Recognition of a Streptomyces fibronectin type-III domain by an antibody Fv

A phenylalanine on one strand of the target, a fibronectin type-III domain-containing protein from Streptomyces, lies where the heavy and light chains of the starting antibody Fv meet. All structures and outcomes described here are computed predictions, untested by experiment.

Target sequence: MGSGVRTLRIAAVSAGLALTLGATAAPATAHTQRSTATTPARTAAAPAPTGLAYTYDAAGQTVTVTWNPQDPADTLTRNYRPGLCGPTPQDPCFIAPHVILGTSYSFKKAPGTAPAYIKIYAETATHTLTGSQTLTVTV

Starting Fv: VH: QVQLQQWGAGLLKPSETLSLTCAVYGGSVSGQFSSWIRQPPGKGLEWIGEIYDSIGTAYNPSLKSRVTMSVDTSKNQFSLKVSSVTAADTAVYFCARRNFDNFGMDVWGKGTTVTVSS VL: QSVLTQPPSASGTPGQRVSISCSGSSSNIGAWPVWWYQQLPGTAPKLLIFDNNQRPSGVPDRFSGSKSGTSASLAISGLRSEDEADYYCAAFDSDRIGIVFGTGTKVTVL

Backbone model:
């Protein structure tokens, strides 16, 4: 079936929007004073999605990618986006036209075709994107 | 509200490098999808590619070996280079921004005519 | 070579309905949303339809889109002289990892 690609999806609450943005993570080596003070909250990045896996429904020729739920401590992730990378897993990715409000994403793939290389990007309210490791999909 | 202004050399010789720049007004080039599209005389639209900060790029496979896109956040601009041009690269070149909500290219520059001499 | 095929032309008289087809494949229209663009003579394209059948603000409701399987269609009802333009479908294509445009349809108002 077509992907749920609407930006008009109801703004689903994927997690609380607590505004305790990634405060300081100053290195603890106390004898260095000035590695860094933490940048103000407007620059905080969401954590990368983890635990990517996939399943394949041969009858529907449908790959379903899943990843771990948003950590309750993650106050920054608003939604996810899929990235399609290639022709190698190290190549940059095209961010596909799809906003994902859950932790699952499905697409069609015929068996025996070249591997698909997928990243999932966590997106903040300011459109900062943080990509997962690349998942290789072979069916 | 967001507007794009584009410029670059309009007449090139074969083997030269096409270089076009697109400036963003009323918005930021950072965190945005920056796209280039061309249209040869009397022909259809051809997507050249797209860049999103340093995270995502994609280029039309037929052009990928010759195309580079970049973003200059300090000038609020993004750029296209096409190396080793031939007469087949003669076209109007458009910059555009792809929208986060509808994923369509809803803001376009006015186009730059590029002619590659024979 | 285009992966999305449109008829090269379509025509109608004022007040008529004109439909433009866009034929793709499972890697593009079959899996991904369709956009339509209107290009008036001498101008940049303008987004006309997104997400198969949605109109941006300011686009009249006489423009409508639909999608079935691997094909899409744009319909213009109540055709007007100002609708004389080139029309392009577009979609993401997962095999090319990028946007593909249709071959374009010139609409003439007779």
């Amino acid at each position: 079936m077509g992907s749920g690609v609407r930006t008009l999806r109801i703004a689903a609450v994927s997690a609380g929007l607590a505004l305790t943005l990634g405060a300081t993570a100053a290195p603890a080596t106390a004898h260095t004073q000035r590695s860094t003070a933490t940048t103000p909250a407007r620059t905080a990045a969401a954590p990368a999605p983890t635990g990517l896996a996939y399943t394949y429904d041969a009858a529907g020729q449908t790959v379903t990618v899943t990843w771990n739920p948003q950590d309750p401590a993650d106050t920054l992730t608003r939604n996810y986006r899929p990235g399609l990378c290639g022709p190698t897993p190290q190549d940059p990715c095209f961010i596909a036209p799809h906003v994902i409000l859950g932790t699952s994403y499905s697409f069609k793939k015929a068996p025996g075709t070249a591997p698909a290389y997928i990243k999932i990007y966590a997106e903040t309210a300011t459109h900062t994107l943080t990509g997962s490791q690349t998942l290789t999909v072979t069916v | 509200q967001v507007q794009l202004q584009q410029w670059g050399a309009g007449l090139l010789k074969p083997s030269e490098t096409l270089s076009l720049t697109c400036a963003v007004y009323g918005g930021s080039v950072s965190g945005q999808f920056s796209s280039w599209i061309r249209q040869p005389p009397g022909k259809g639209l051809e997507w050249i590619g797209e860049i999103y900060d340093s995270i995502g790029t994609a280029y039309n496979p037929s052009l990928k070996s010759r195309v580079t896109m970049s973003v200059d956040t300090s000038k609020n601009q993004f750029s296209l280079k096409v190396s080793s041009v031939t007469a087949a690269d003669t076209a109007v070149y458009f910059c555009a921004r792809r929208n986060f909500d509808n994923f369509g290219m809803d803001v376009w520059g006015k186009g730059t005519t590029v002619t590659v001499s024979s | 070579q285009s992966v999305l095929t449109q008829p090269p032309s379509a025509s109608g008289t004022p007040g008529q309905r004109v439909s433009i087809s866009c034929s793709g494949s499972s890697s593009n229209i079959g899996a991904w949303p369709v956009w339509w663009y209107q290009q008036l003579p001498g101008t940049a394209p303008k987004l006309l339809i997104f997400d198969n059948n949605q109109r941006p603000s300011g686009v009249p409701d006489r423009f409508s889109g639909s999608k079935s399987g691997t094909s899409a269609s744009l319909a213009i009802s109540g055709l007007r002289s100002e609708d004389e333009a080139d029309y392009y479908c577009a979609a993401f294509d997962s095999d090319r990892i990028g946007i593909v445009f249709g071959t374009g349809t010139k609409v003439t108002v007779l």

Binder residues carry H: for the heavy chain or L: for the light chain, target residues have no prefix, and numbering is sequential along each chain. The phenylalanine, F94, is surrounded by H:W47, H:E50, H:A58, L:F92, L:I97 and L:I99. The light chain also covers L84, A96 and P97, while the heavy chain reaches I95, R81, H127 and L129. Each trial mutates the baseline, the best design so far, and is judged against it.

The first trial, L:W32Y, weakens the modelled interaction. The CDR-L1 tryptophan rests against A96, P97 and Y105, whereas the tyrosine cannot be placed with confidence. Its smaller ring may cover this surface less well.

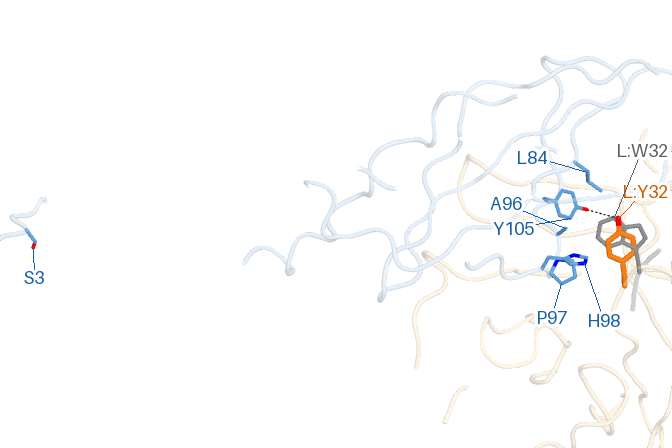
L:W32Y, with the old side chain in gray, the new one in orange and target residues including A96, P97 and Y105 in blue. Each close-up shows one of several predicted models, with close polar atoms joined by dashes; a bond that most other predictions lack is treated as absent in the text.

With H:F33V + H:T57E + L:I97L, the modelled interaction is essentially unchanged, and the baseline stays. In CDR-H1, valine gives up the phenylalanine's contact with I95. In CDR-H2, glutamate keeps the main-chain hydrogen bond to C93 and adds contact with P92. In CDR-L3, leucine retains L84 but trades F94 for G86. Gains and losses may cancel.

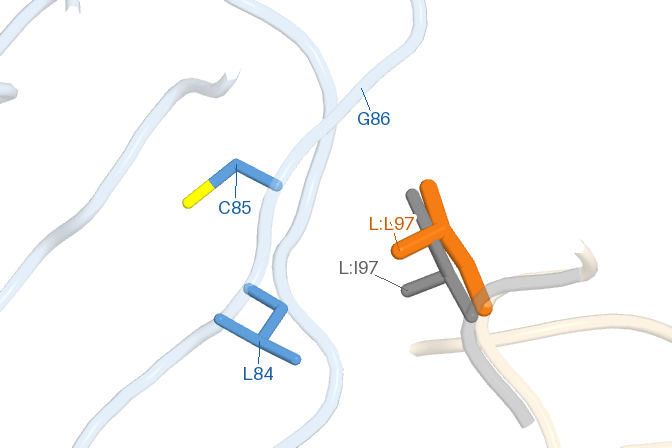
L:I97L near L84, C85 and G86, with the old binder laid onto the new pose.

H:Y52W + H:I55T + L:G98P makes the modelled interaction much weaker. In the baseline's CDR-H2, H:Y52 touches I95 and L129 and hydrogen-bonds to the H127 backbone, while H:I55 meets Y121 and L129. L:G98 in CDR-L3 only grazes F94. The variant has no reliable pose, so the loss cannot be traced to any one mutation.

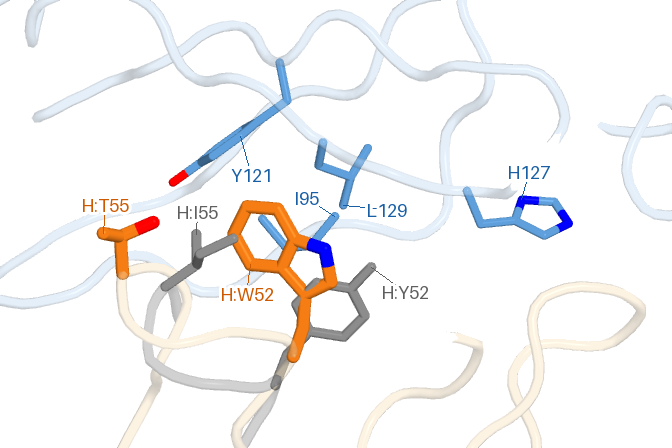
H:Y52W + H:I55T beside I95, Y121, H127 and L129.

After H:F100R, the modelled interaction is much stronger, and this variant becomes the baseline. The CDR-H3 phenylalanine lies against R81 and H127. Arginine keeps the H127 contact, adds a hydrogen bond to it and forms a salt bridge with E123 as the pose shifts. These polar bonds apparently outweigh the cost of approaching the positively charged R81.

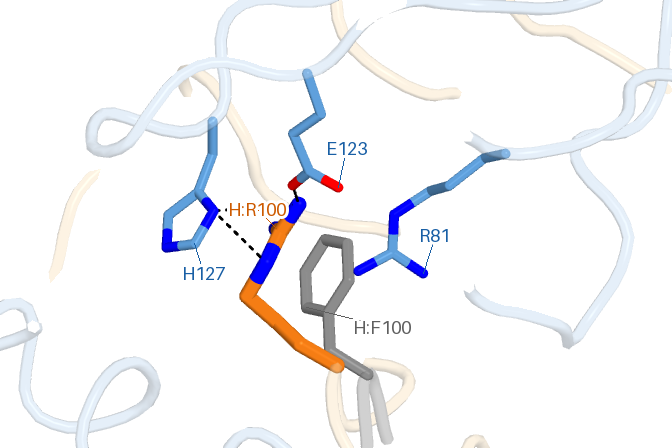
H:F100R among R81, E123 and H127.

The neighboring mutation H:D101A gives a weaker modelled interaction. Neither aspartate nor alanine touches the target consistently, and although H:F33 loses contact with R81, the contacts offer little explanation. The aspartate might help shape CDR-H3.

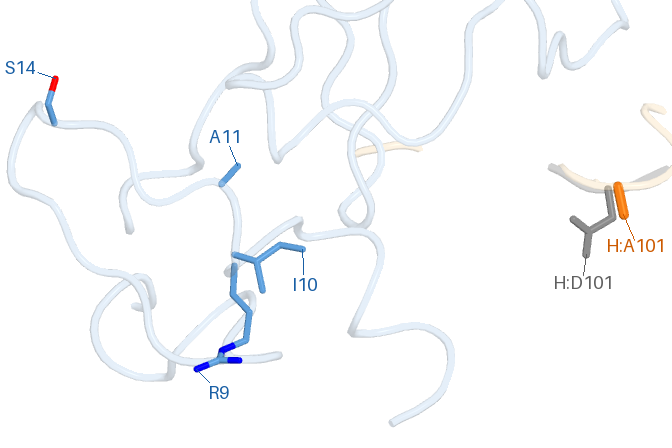
H:D101A, shown with R9, I10, A11 and S14.

H:R98V + H:D101M + L:W32T greatly weakens the modelled interaction and leaves the pose uncertain. In the baseline, H:R98 in CDR-H3 hydrogen-bonds to the I95 backbone, H:D101 makes no lasting contact, and L:W32 covers A96, P97 and H98. Valine has no side-chain donor and threonine no broad ring, but their separate costs are unknown.

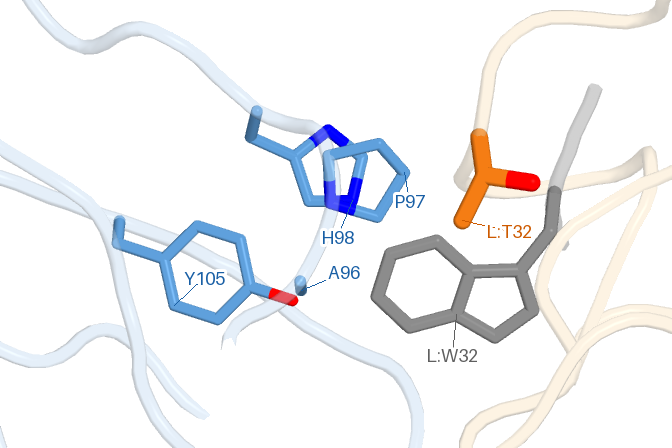
L:W32T near A96, P97, H98 and Y105.

With L:W32F, the modelled interaction gets weaker. The pose shifts, and where tryptophan covers A96, P97 and H98, phenylalanine merely brushes H98 and Y105. Taken with the tyrosine result, this suggests that the position needs the larger indole, and that aromatic character is not enough.

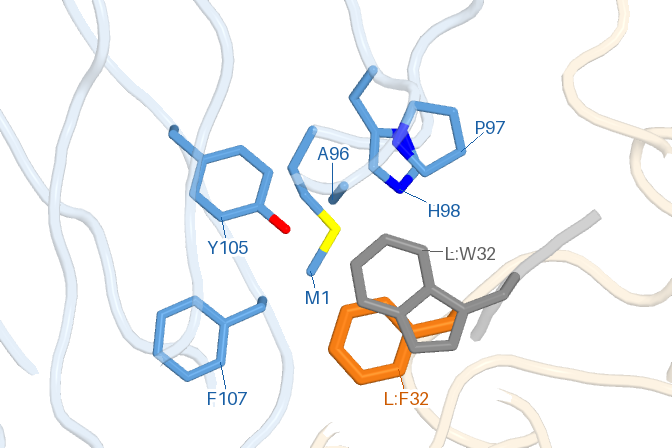
L:W32F with A96, P97, H98, Y105 and F107.

H:G31N + H:I55V strengthens the modelled interaction, and both mutations are carried forward. The CDR-H1 glycine hardly reaches H127. In a shifted pose, asparagine lies against that residue and hydrogen-bonds to T128 and the T126 backbone. Valine preserves isoleucine's contacts with Y121 and L129. The new bonds are a plausible source of the gain, though neither mutation is tested alone.

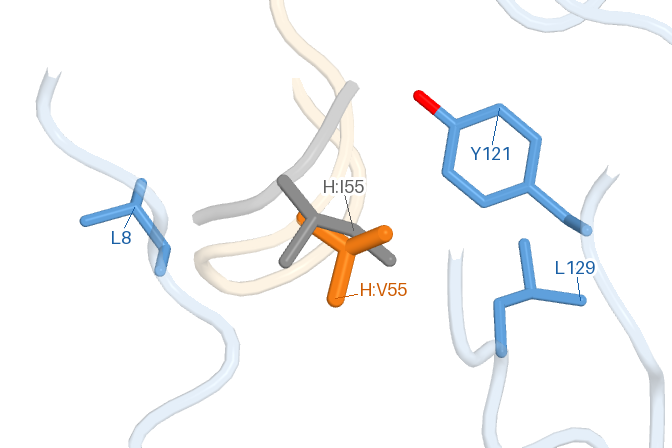
H:I55V beside Y121 and L129.

The trial of H:G56N + H:G104A + L:S94L yields a much stronger modelled interaction, and all three join the baseline. In CDR-H2, a glycine that skims C93 and I95 gives way to an asparagine that presses against I95 and hydrogen-bonds to Y121. In CDR-L3, where serine scarcely meets L84, leucine settles against L84 and F107, a natural match of nonpolar surfaces. Neither residue at H:104 holds a target contact.

The pose also moves, bringing H:F103 to F94, L:A31 to K108 and L:W32 to F107, while H:V55 leaves Y121 and L129 and H:N31 loses its bond to T128. The gain belongs to the combination.

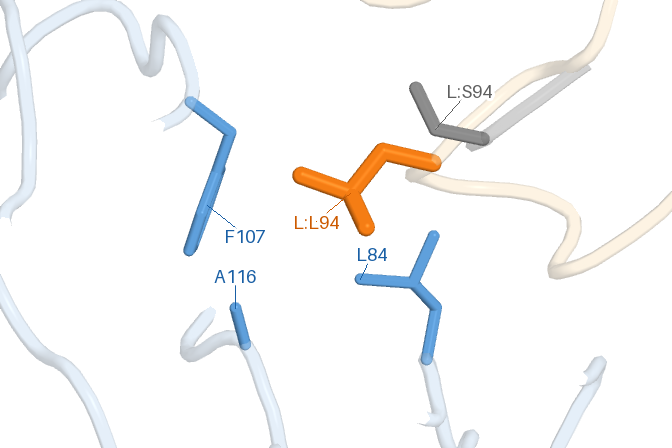
L:S94L near L84, F107 and A116.

L:I99V leaves the modelled interaction about the same and is not retained. Both side chains touch F94, so this CDR-L3 position seems to tolerate the loss of a carbon.

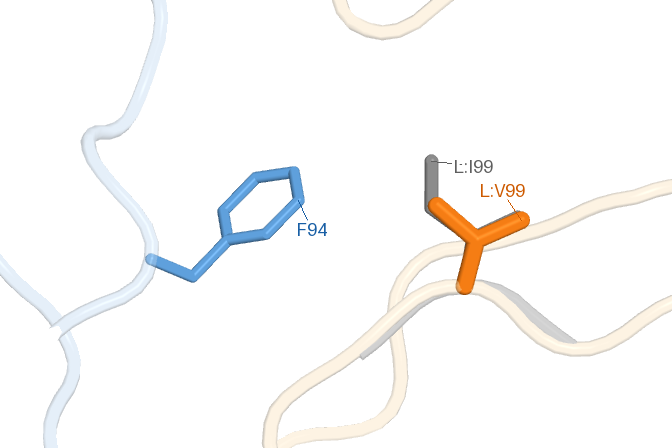
L:I99V beside F94.

H:A58S + H:R98S + L:F92T produces a far weaker modelled interaction. Serine at H:58 in CDR-H2 still meets F94, but serine at H:98 loses both arginine's contact with that ring and its bond to the I95 backbone. Threonine at L:92 in CDR-L3 keeps F94 and lets go of L84. The bond from H:N56 to Y121 also disappears. The shortened side chains probably leave the center of the site poorly held.

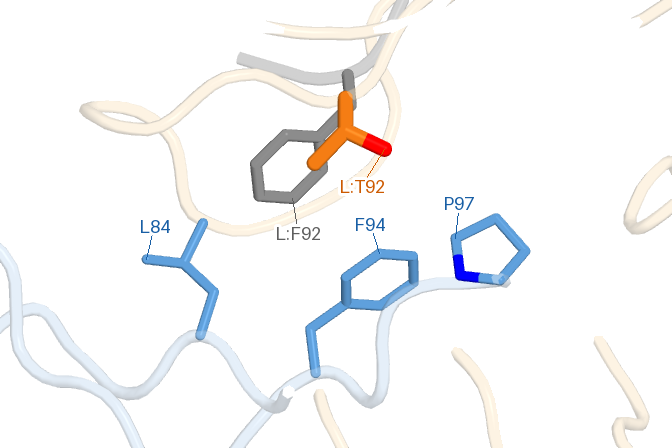
L:F92T with L84, F94 and P97.

Under H:N56S + L:W32Y, the modelled interaction weakens. Serine stays against I95 but lacks the bond to Y121, and tyrosine only skims L84, P97 and Y105, where tryptophan leans on L84 and F107. The pose shifts, and H:R100 loses its hydrogen bond to H127. Either mutation could contribute.

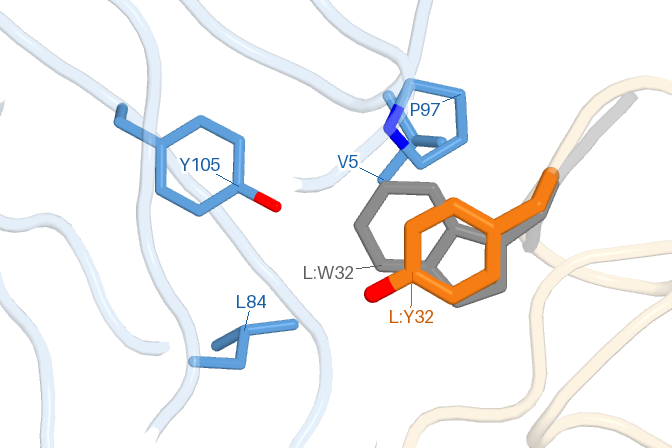
L:W32Y near L84, P97 and Y105, with the old binder laid onto the new pose.

H:R98Q + L:I97M + L:G98A sharply weakens the modelled interaction. In the baseline, H:R98 engages F94 and I95, L:I97 rests on C85 and G86, and L:G98 just reaches F94. No trustworthy pose shows what replaces these contacts. The loss of arginine is a suspect, as in the other trials that remove it.

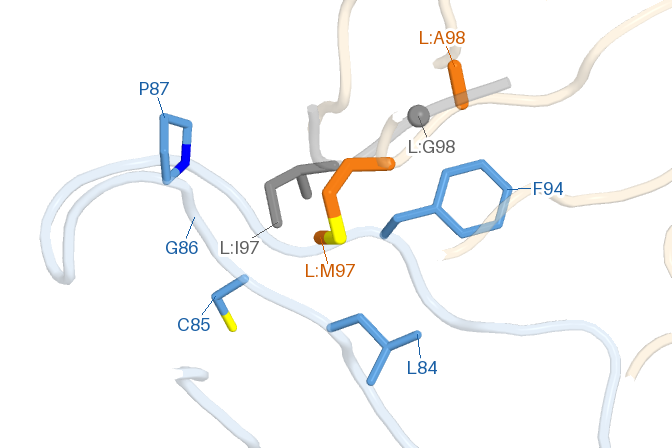
L:I97M + L:G98A among L84, C85, G86, P87 and F94.

With H:Y52N + L:F92T, the modelled interaction becomes much weaker. Asparagine loses the tyrosine's bond to the H127 backbone and most of its contact with L129, probably for lack of reach. Threonine keeps F94 but exchanges L84 for P97. As the pose shifts, H:N31 parts from T126 and H127, and H:F103 from F94. The two mutations' shares cannot be separated.

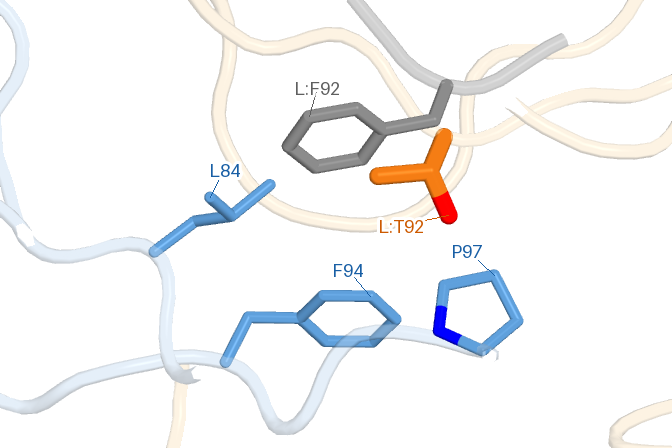
L:F92T beside L84, F94 and P97.

The best design overall carries H:G31N + H:I55V + H:G56N + H:F100R + H:G104A + L:S94L. Its modelled interaction is much stronger than that of the starting Fv, and its interface is predicted with confidence.

Final Fv: VH: QVQLQQWGAGLLKPSETLSLTCAVYGGSVSNQFSSWIRQPPGKGLEWIGEIYDSVNTAYNPSLKSRVTMSVDTSKNQFSLKVSSVTAADTAVYFCARRNRDNFAMDVWGKGTTVTVSS VL: QSVLTQPPSASGTPGQRVSISCSGSSSNIGAWPVWWYQQLPGTAPKLLIFDNNQRPSGVPDRFSGSKSGTSASLAISGLRSEDEADYYCAAFDLDRIGIVFGTGTKVTVL

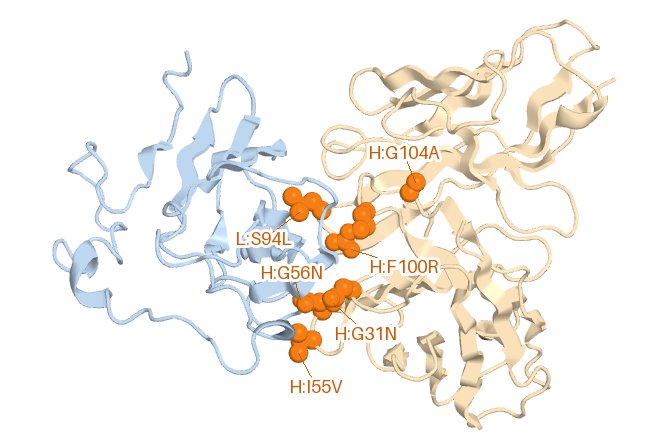
The whole final complex, with the target in pale blue, the binder in pale orange and side chains that differ from the start as orange spheres.

The predictions favor a binder that encloses F94, using H:W47, H:E50, H:A58, H:F103, L:F92 and either isoleucine or valine at L:99, while H:R98 touches the ring and bonds to the I95 backbone. On the flank formed by L84 and F107, they favor large nonpolar side chains, namely tryptophan at L:32 and leucine at L:94. On the more polar flank, they favor arginine at H:100 for E123 and H127, the only gain tied to a single mutation, along with hydrogen bonds from H:N31, H:Y52 and H:N56 to T126, H127 and Y121, respectively.

Single mutations argue against smaller rings at L:32 and against alanine at H:101, even though that position makes no steady contact. The predictions also disfavor replacing H:R98, H:Y52 or L:F92, although that evidence comes only from combined mutations.